Engineer: The target is LacA, a subunit of galactose-6-phosphate isomerase from Enterococcus faecalis.

Its sequence: MRVILGSDLDGIKLKAEMKQYLLQEKVEVIDKSESASEDFIEATLAVAHEVLKDTESLGIVFDGYGAGSFMTAAKIKGMIVAELSDERSAYMAREHNNARMITVGAKIVGTELAKNIIKEFLTGHYAGGRHQIRVDMLNKMA

The starting nanobody: QLQLVESGGGLVQAGGSLRLSCTASGRTSSMGWFRQGPGKEREFVALIIVAVGITYYADSVKGRFTISRDNAKNTLYLQMNSLKSEDTAVYYCAATGLREGGGIRTLYWGKGTRVTVSS

Predicted complex (target, then binder):
Amino acid sequence: MRVILGSDLDGIKLKAEMKQYLLQEKVEVIDKSESASEDFIEATLAVAHEVLKDTESLGIVFDGYGAGSFMTAAKIKGMIVAELSDERSAYMAREHNNARMITVGAKIVGTELAKNIIKEFLTGHYAGGRHQIRVDMLNKMA
Amino acid sequence: QLQLVESGGGLVQAGGSLRLSCTASGRTSSMGWFRQGPGKEREFVALIIVAVGITYYADSVKGRFTISRDNAKNTLYLQMNSLKSEDTAVYYCAATGLREGGGIRTLYWGKGTRVTVSS
């Protein structure tokens, strides 16, 4: 599993902290914003484009409030994105919606909550089966 | 089901001004404007975070456009000044609802309002 990271200036610090956490957990990370993107639009498009290259990558974009990146990603065909500010929503986004990308507001959540959100998003990654087959069919029809 | 209704589009000469409105049928957490010009993809224009009133703008509109909101009327505005032919587009209102029943915030779009800037 590969995790694709991006951020604007508001999210750069939280992204760096979460990148260190993910590397310590032996997760493969691709950072699209090693220098912060000028705005959340650029960061979001870079992450989404990389996620859509395969079926296993997951994306995380950090900006100030999460909303701008969410709105940007949501217009991208084939992308299922969720704006998250708690770990319960992260679990629900994977279990119910099979979200491939999440957005997190650095001015909304602190470091420890962000780790829990990411942990639930990644560990809640769908194991497949009946639900995955149905989701794949719906995406193919879109 | 959040409904978004835009109004205020029209024909205006370059250098002129226009004010767009978007009324939401329910509570929102964030609201914004996107636009789609001829032969272009839909692009971000402006965003407001409702609870704190913080705003963001695309570089191409900074200093010319102002996003604002009337909380009592649940109405989003875009004041567009010093209009240029490049601003010609269909302008779409976008909004996220409040968190509903343990679910994910849903993104809603209006049907759009056309702005034409003649030179």

Where does the nanobody sit?

Analyst: On a mostly helical surface. All structures here are modeled and all binding effects predicted, with nothing measured. Numbering is sequential along each chain, not by antibody convention.

Binder F34, F44, L47, T96 and L107 cover a hydrophobic patch of target F40, I41, A67, F70, M71 and A74. Binder I49, V52, I54 and Y56 gather around target Y65, while binder R99 and R105 pair with target D86 and E83.

Engineer: Is binding worse or better with I to V at positions 49 and 54, plus L to A at position 98?

Analyst: Predicted worse, so the starting design stays. Both isoleucines rest against target Y65, while binder L98 has no stable contact. Valine is a carbon shorter and may cover that ring less well, but the variant has no reliable pose to confirm it.

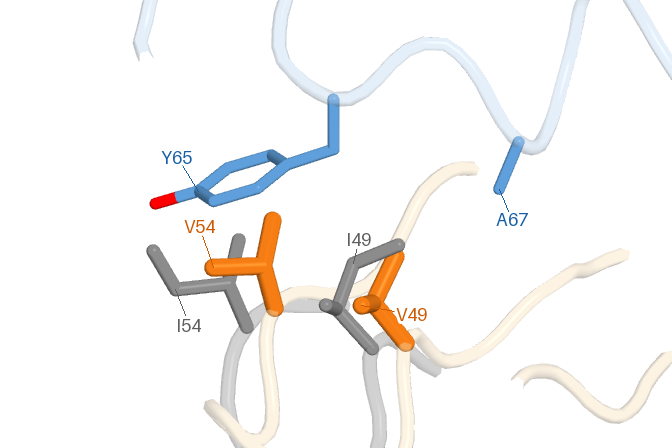
I to V at positions 49 and 54 near target Y65 and A67, with old side chains gray, new ones orange and target residues blue. The close-ups each come from a single predicted structure, whose polar contacts are dashed; the discussion ignores those that don't recur across predictions.

Engineer: Is it harmful or helpful to combine I to M at position 49, V to E at position 52 and L to I at position 107?

Analyst: Harmful, the prediction suggests. Originally, positions 49 and 52 touch target Y65, and 107 touches target F70, M71 and A74. The new placement is uncertain, but a charge beside the ring or reshaped hydrophobic side chains could spoil the fit.

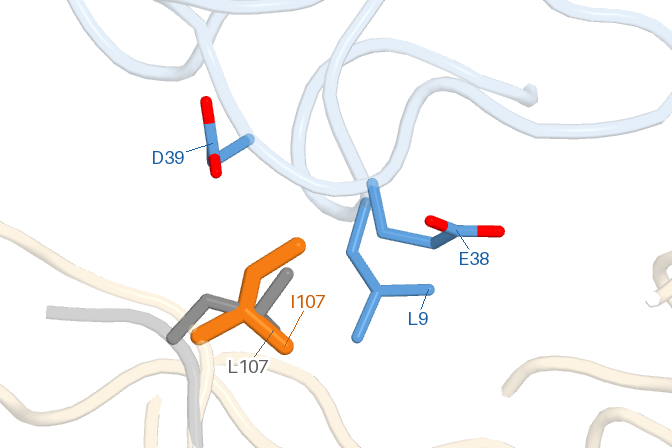
L to I at position 107, with the old binder overlaid on the new pose near target L9, E38 and D39.

Engineer: Do I to V at position 54, R to Y at position 99 and T to G at position 106 make it bind better?

Analyst: Yes, predicted binding goes up, making this the best design so far. Binder V54 still touches target Y65, and position 106 has no stable contact either way. Position 99 trades hydrogen bonds to target S85 and S89 and the D86 salt bridge for packing against S89, so that polar network seems dispensable.

Elsewhere, binder A94 and W109 gain target M71 and K75 respectively, though binder I104 loses target A82 and binder R42 nears the like-charged K75. No single substitution can take the credit.

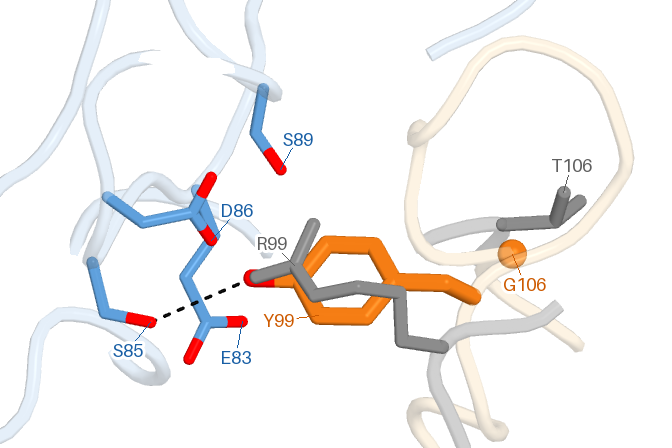
R to Y at position 99 and T to G at position 106, with target E83, S85, D86 and S89.

Engineer: Building on that, is binding worse or better with G to S at position 102, R to K at position 105 and G back to T at position 106?

Analyst: Better in the model, and all are kept. Binder K105 preserves the salt bridge to target E83 and also packs against it, perhaps because lysine's reach suits the gap. Binder S102 only grazes target M92, as glycine did, and binder T106 brushes target F70. The gain comes despite binder A94 losing target M71 and binder I104 losing target N97.

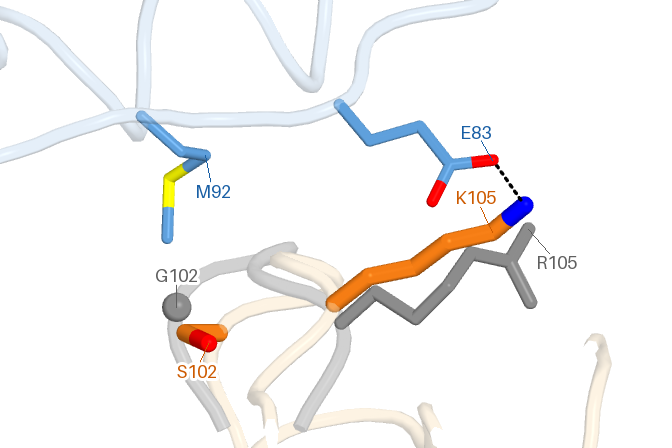
R to K at position 105 and G to S at position 102, with target E83 and M92.

Engineer: Are L to I at positions 47 and 107 and Y to S at position 56 harmful or helpful?

Analyst: Very harmful, by prediction. In the best design so far, the leucines cover target A67, F70, M71 and A74, and binder Y56 meets target F40. No dependable pose emerges, but branching nearer the backbone and removing a ring plausibly loosen this packing.

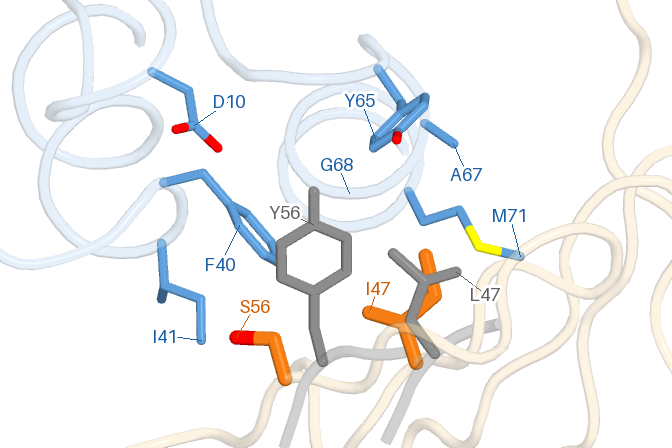
L to I at position 47 and Y to S at position 56, with target F40, Y65, A67 and M71.

Engineer: Do S to L at position 30 and L to V at position 47 improve binding?

Analyst: No, it is expected to bind far worse. Binder S30 skims target A67 and M71, where binder L47 packs. Added bulk at 30 might crowd that spot while valine falls short, though the new contacts are unresolved.

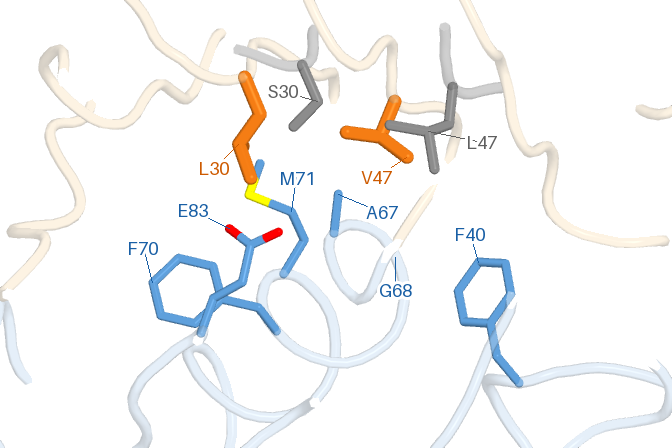
L to V at position 47 and S to L at position 30, with target F40, A67, F70 and M71.

Engineer: Is binding worse or better with I to V at position 49 and K to H at position 105?

Analyst: Far worse, as computed, with no trustworthy pose. Histidine is shorter than lysine and mostly neutral, so it probably cannot keep the salt bridge to target E83. Valine may also weaken packing against target Y65.

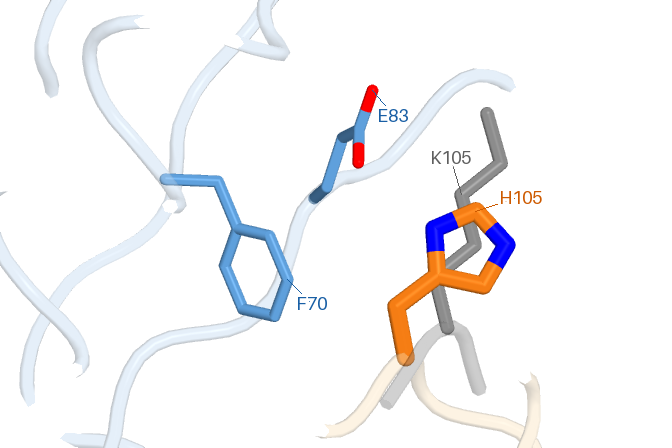
K to H at position 105, with target F70 and E83.

Engineer: And I to V at position 49 with K to S at position 105: harmful or helpful?

Analyst: Strongly harmful in the prediction, again without a settled placement. Serine has neither lysine's charge nor its reach toward target E83, but the accompanying valine prevents blaming serine alone.

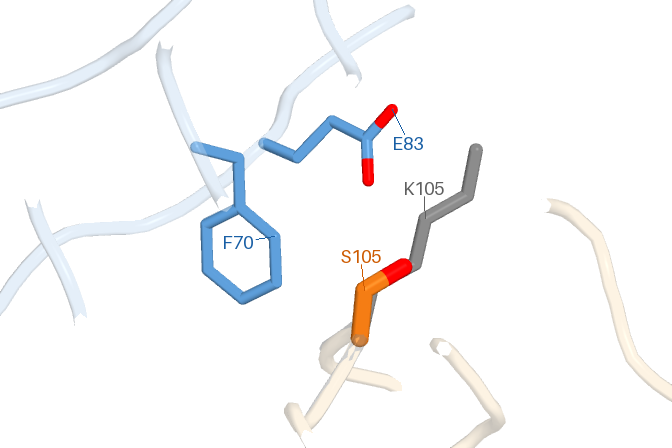
K to S at position 105, with target F70 and E83.

Engineer: Do I to Y at position 104 and K to M at position 105 strengthen binding?

Analyst: No, modeled binding is worse. Binder Y104 keeps target M92 and A93, adds N97 and hydrogen-bonds to the M92 backbone. Binder G103 gains a backbone hydrogen bond to target S89. Binder M105 lies against target F70 and E83 but forms no salt bridge, a loss that may outweigh the added contacts.

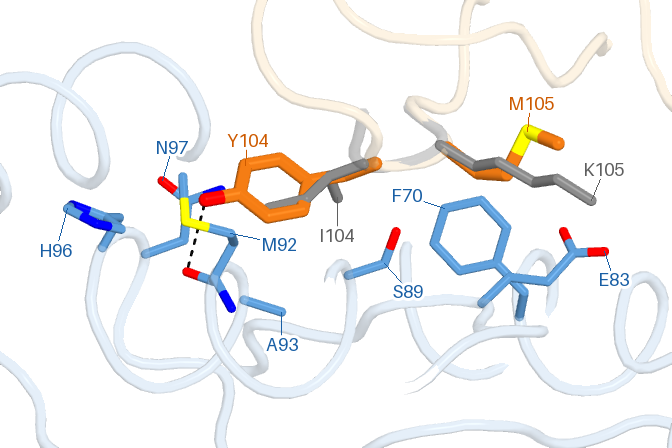
I to Y at position 104 and K to M at position 105, with target F70, E83, M92, A93 and N97.

Engineer: Is it worse or better with S to I at position 30, Y to L at position 56 and K to Y at position 105?

Analyst: Predicted far worse. This round adds bulk near target A67 and M71, removes the ring against target F40 and takes away the charge facing target E83. Any could matter, and the pose is too doubtful to tell.

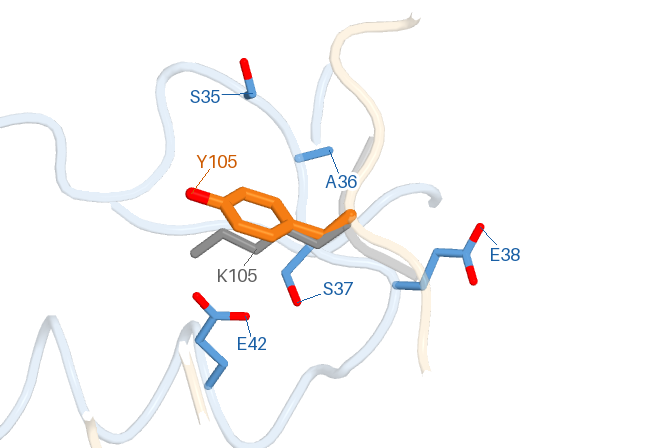
K to Y at position 105, with the old binder overlaid on the new pose near target S35, A36, S37, E38 and E42.

Engineer: Are L to Q at position 47 and Y to H at position 56 harmful or helpful?

Analyst: Very harmful, the model suggests, and it finds no convincing pose. Binder L47 normally meets target A67 and M71, and binder Y56 meets target F40. More polar replacements probably suit these greasy partners poorly.

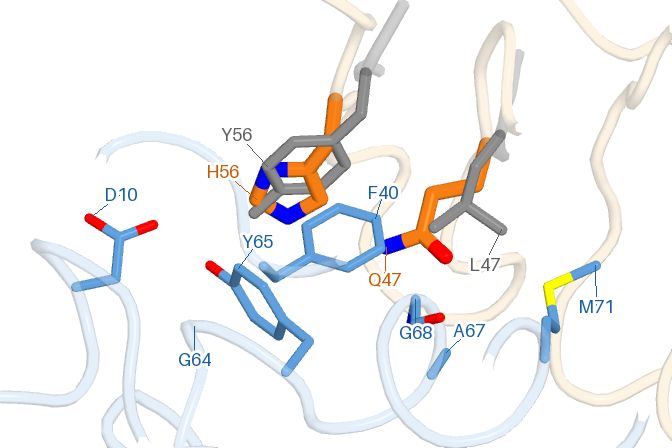
L to Q at position 47 and Y to H at position 56, with target F40, Y65, A67 and M71.

Engineer: Does it bind better with I to V at position 49, V to T at position 54 and K to H at position 105?

Analyst: No, predicted binding falls sharply, so the fourth round's design remains the best so far. The new contacts are uncertain, but less hydrophobic cover for target Y65 and a mostly neutral partner for target E83 could both contribute.

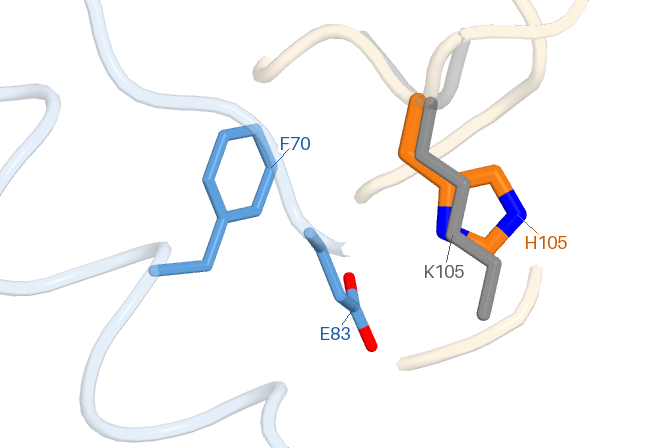
K to H at position 105, with target F70 and E83.

Engineer: Is binding worse or better with A to S at position 51 and E to G at position 100?

Analyst: Better, as computed, and both carry forward. Neither position holds a stable target contact before or after. Binder R42 regains a backbone hydrogen bond to target K75, also present at the start, but the contacts don't explain how these substitutions help.

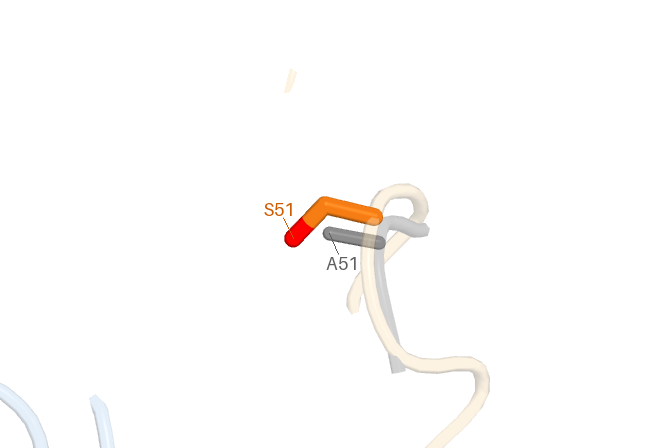
A to S at position 51, with no target residue near enough to draw.

Engineer: Are V to I at position 54, G to A at position 97 and K to R at position 105 harmful or helpful?

Analyst: Strongly harmful by prediction, so none is kept. Position 54 still touches target Y65, and 97 still has no stable contact. Binder R105 lies against target F70 and E83 without the salt bridge. Binder S102 gains a backbone hydrogen bond to target H96, but binder R42 loses its bond to target K75 and binder L47 loses target A67. Arginine does bridge to E83 in the starting design, so its fit probably depends on the surrounding loop.

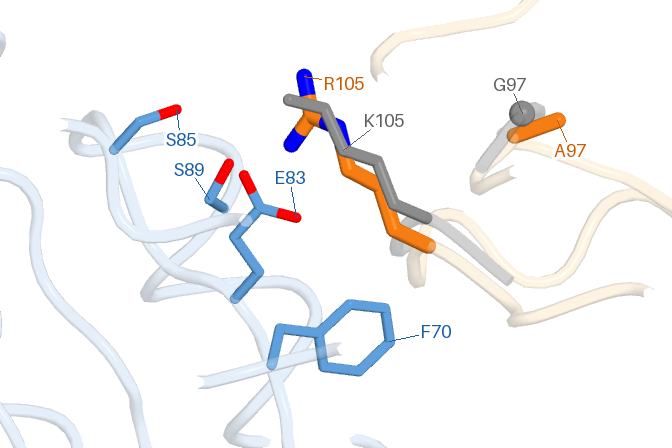
K to R at position 105 and G to A at position 97, with target F70, E83, S85 and S89.

Engineer: Which design is best overall?

Analyst: The thirteenth round's: QLQLVESGGGLVQAGGSLRLSCTASGRTSSMGWFRQGPGKEREFVALIIVSVGVTYYADSVKGRFTISRDNAKNTLYLQMNSLKSEDTAVYYCAATGLYGGSGIKTLYWGKGTRVTVSS

It differs from the start by S51, V54, Y99, G100, S102 and K105. Its predicted binding is far better, with moderate confidence in the modeled interface.

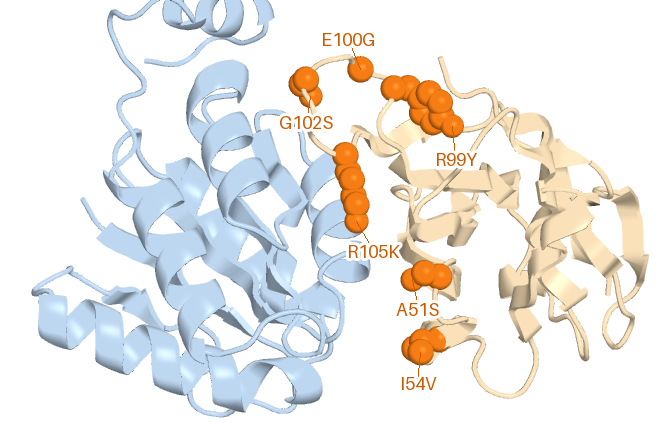
The final complex, with the target pale blue, the binder pale orange and side chains that differ from the start as orange spheres.

Engineer: What does this target want from a binder?

Analyst: The predictions favor closely fitted hydrophobic packing. Binder F34, F44, L47, T96 and L107 cover the patch around target F40, F70 and M71. Aliphatic residues at binder positions 49, 52 and 54, with aromatic Y56, surround target Y65, and binder I104 meets target M92 and A93. They also favor a positive side chain at 105 that pairs with target E83, here lysine.

They disfavor designs that lose that salt bridge, shorten or reshape binder L47, I49 or L107, replace Y56, enlarge S30 or bring polar groups into the packing. Because the substitutions come in groups, each preference remains an inference.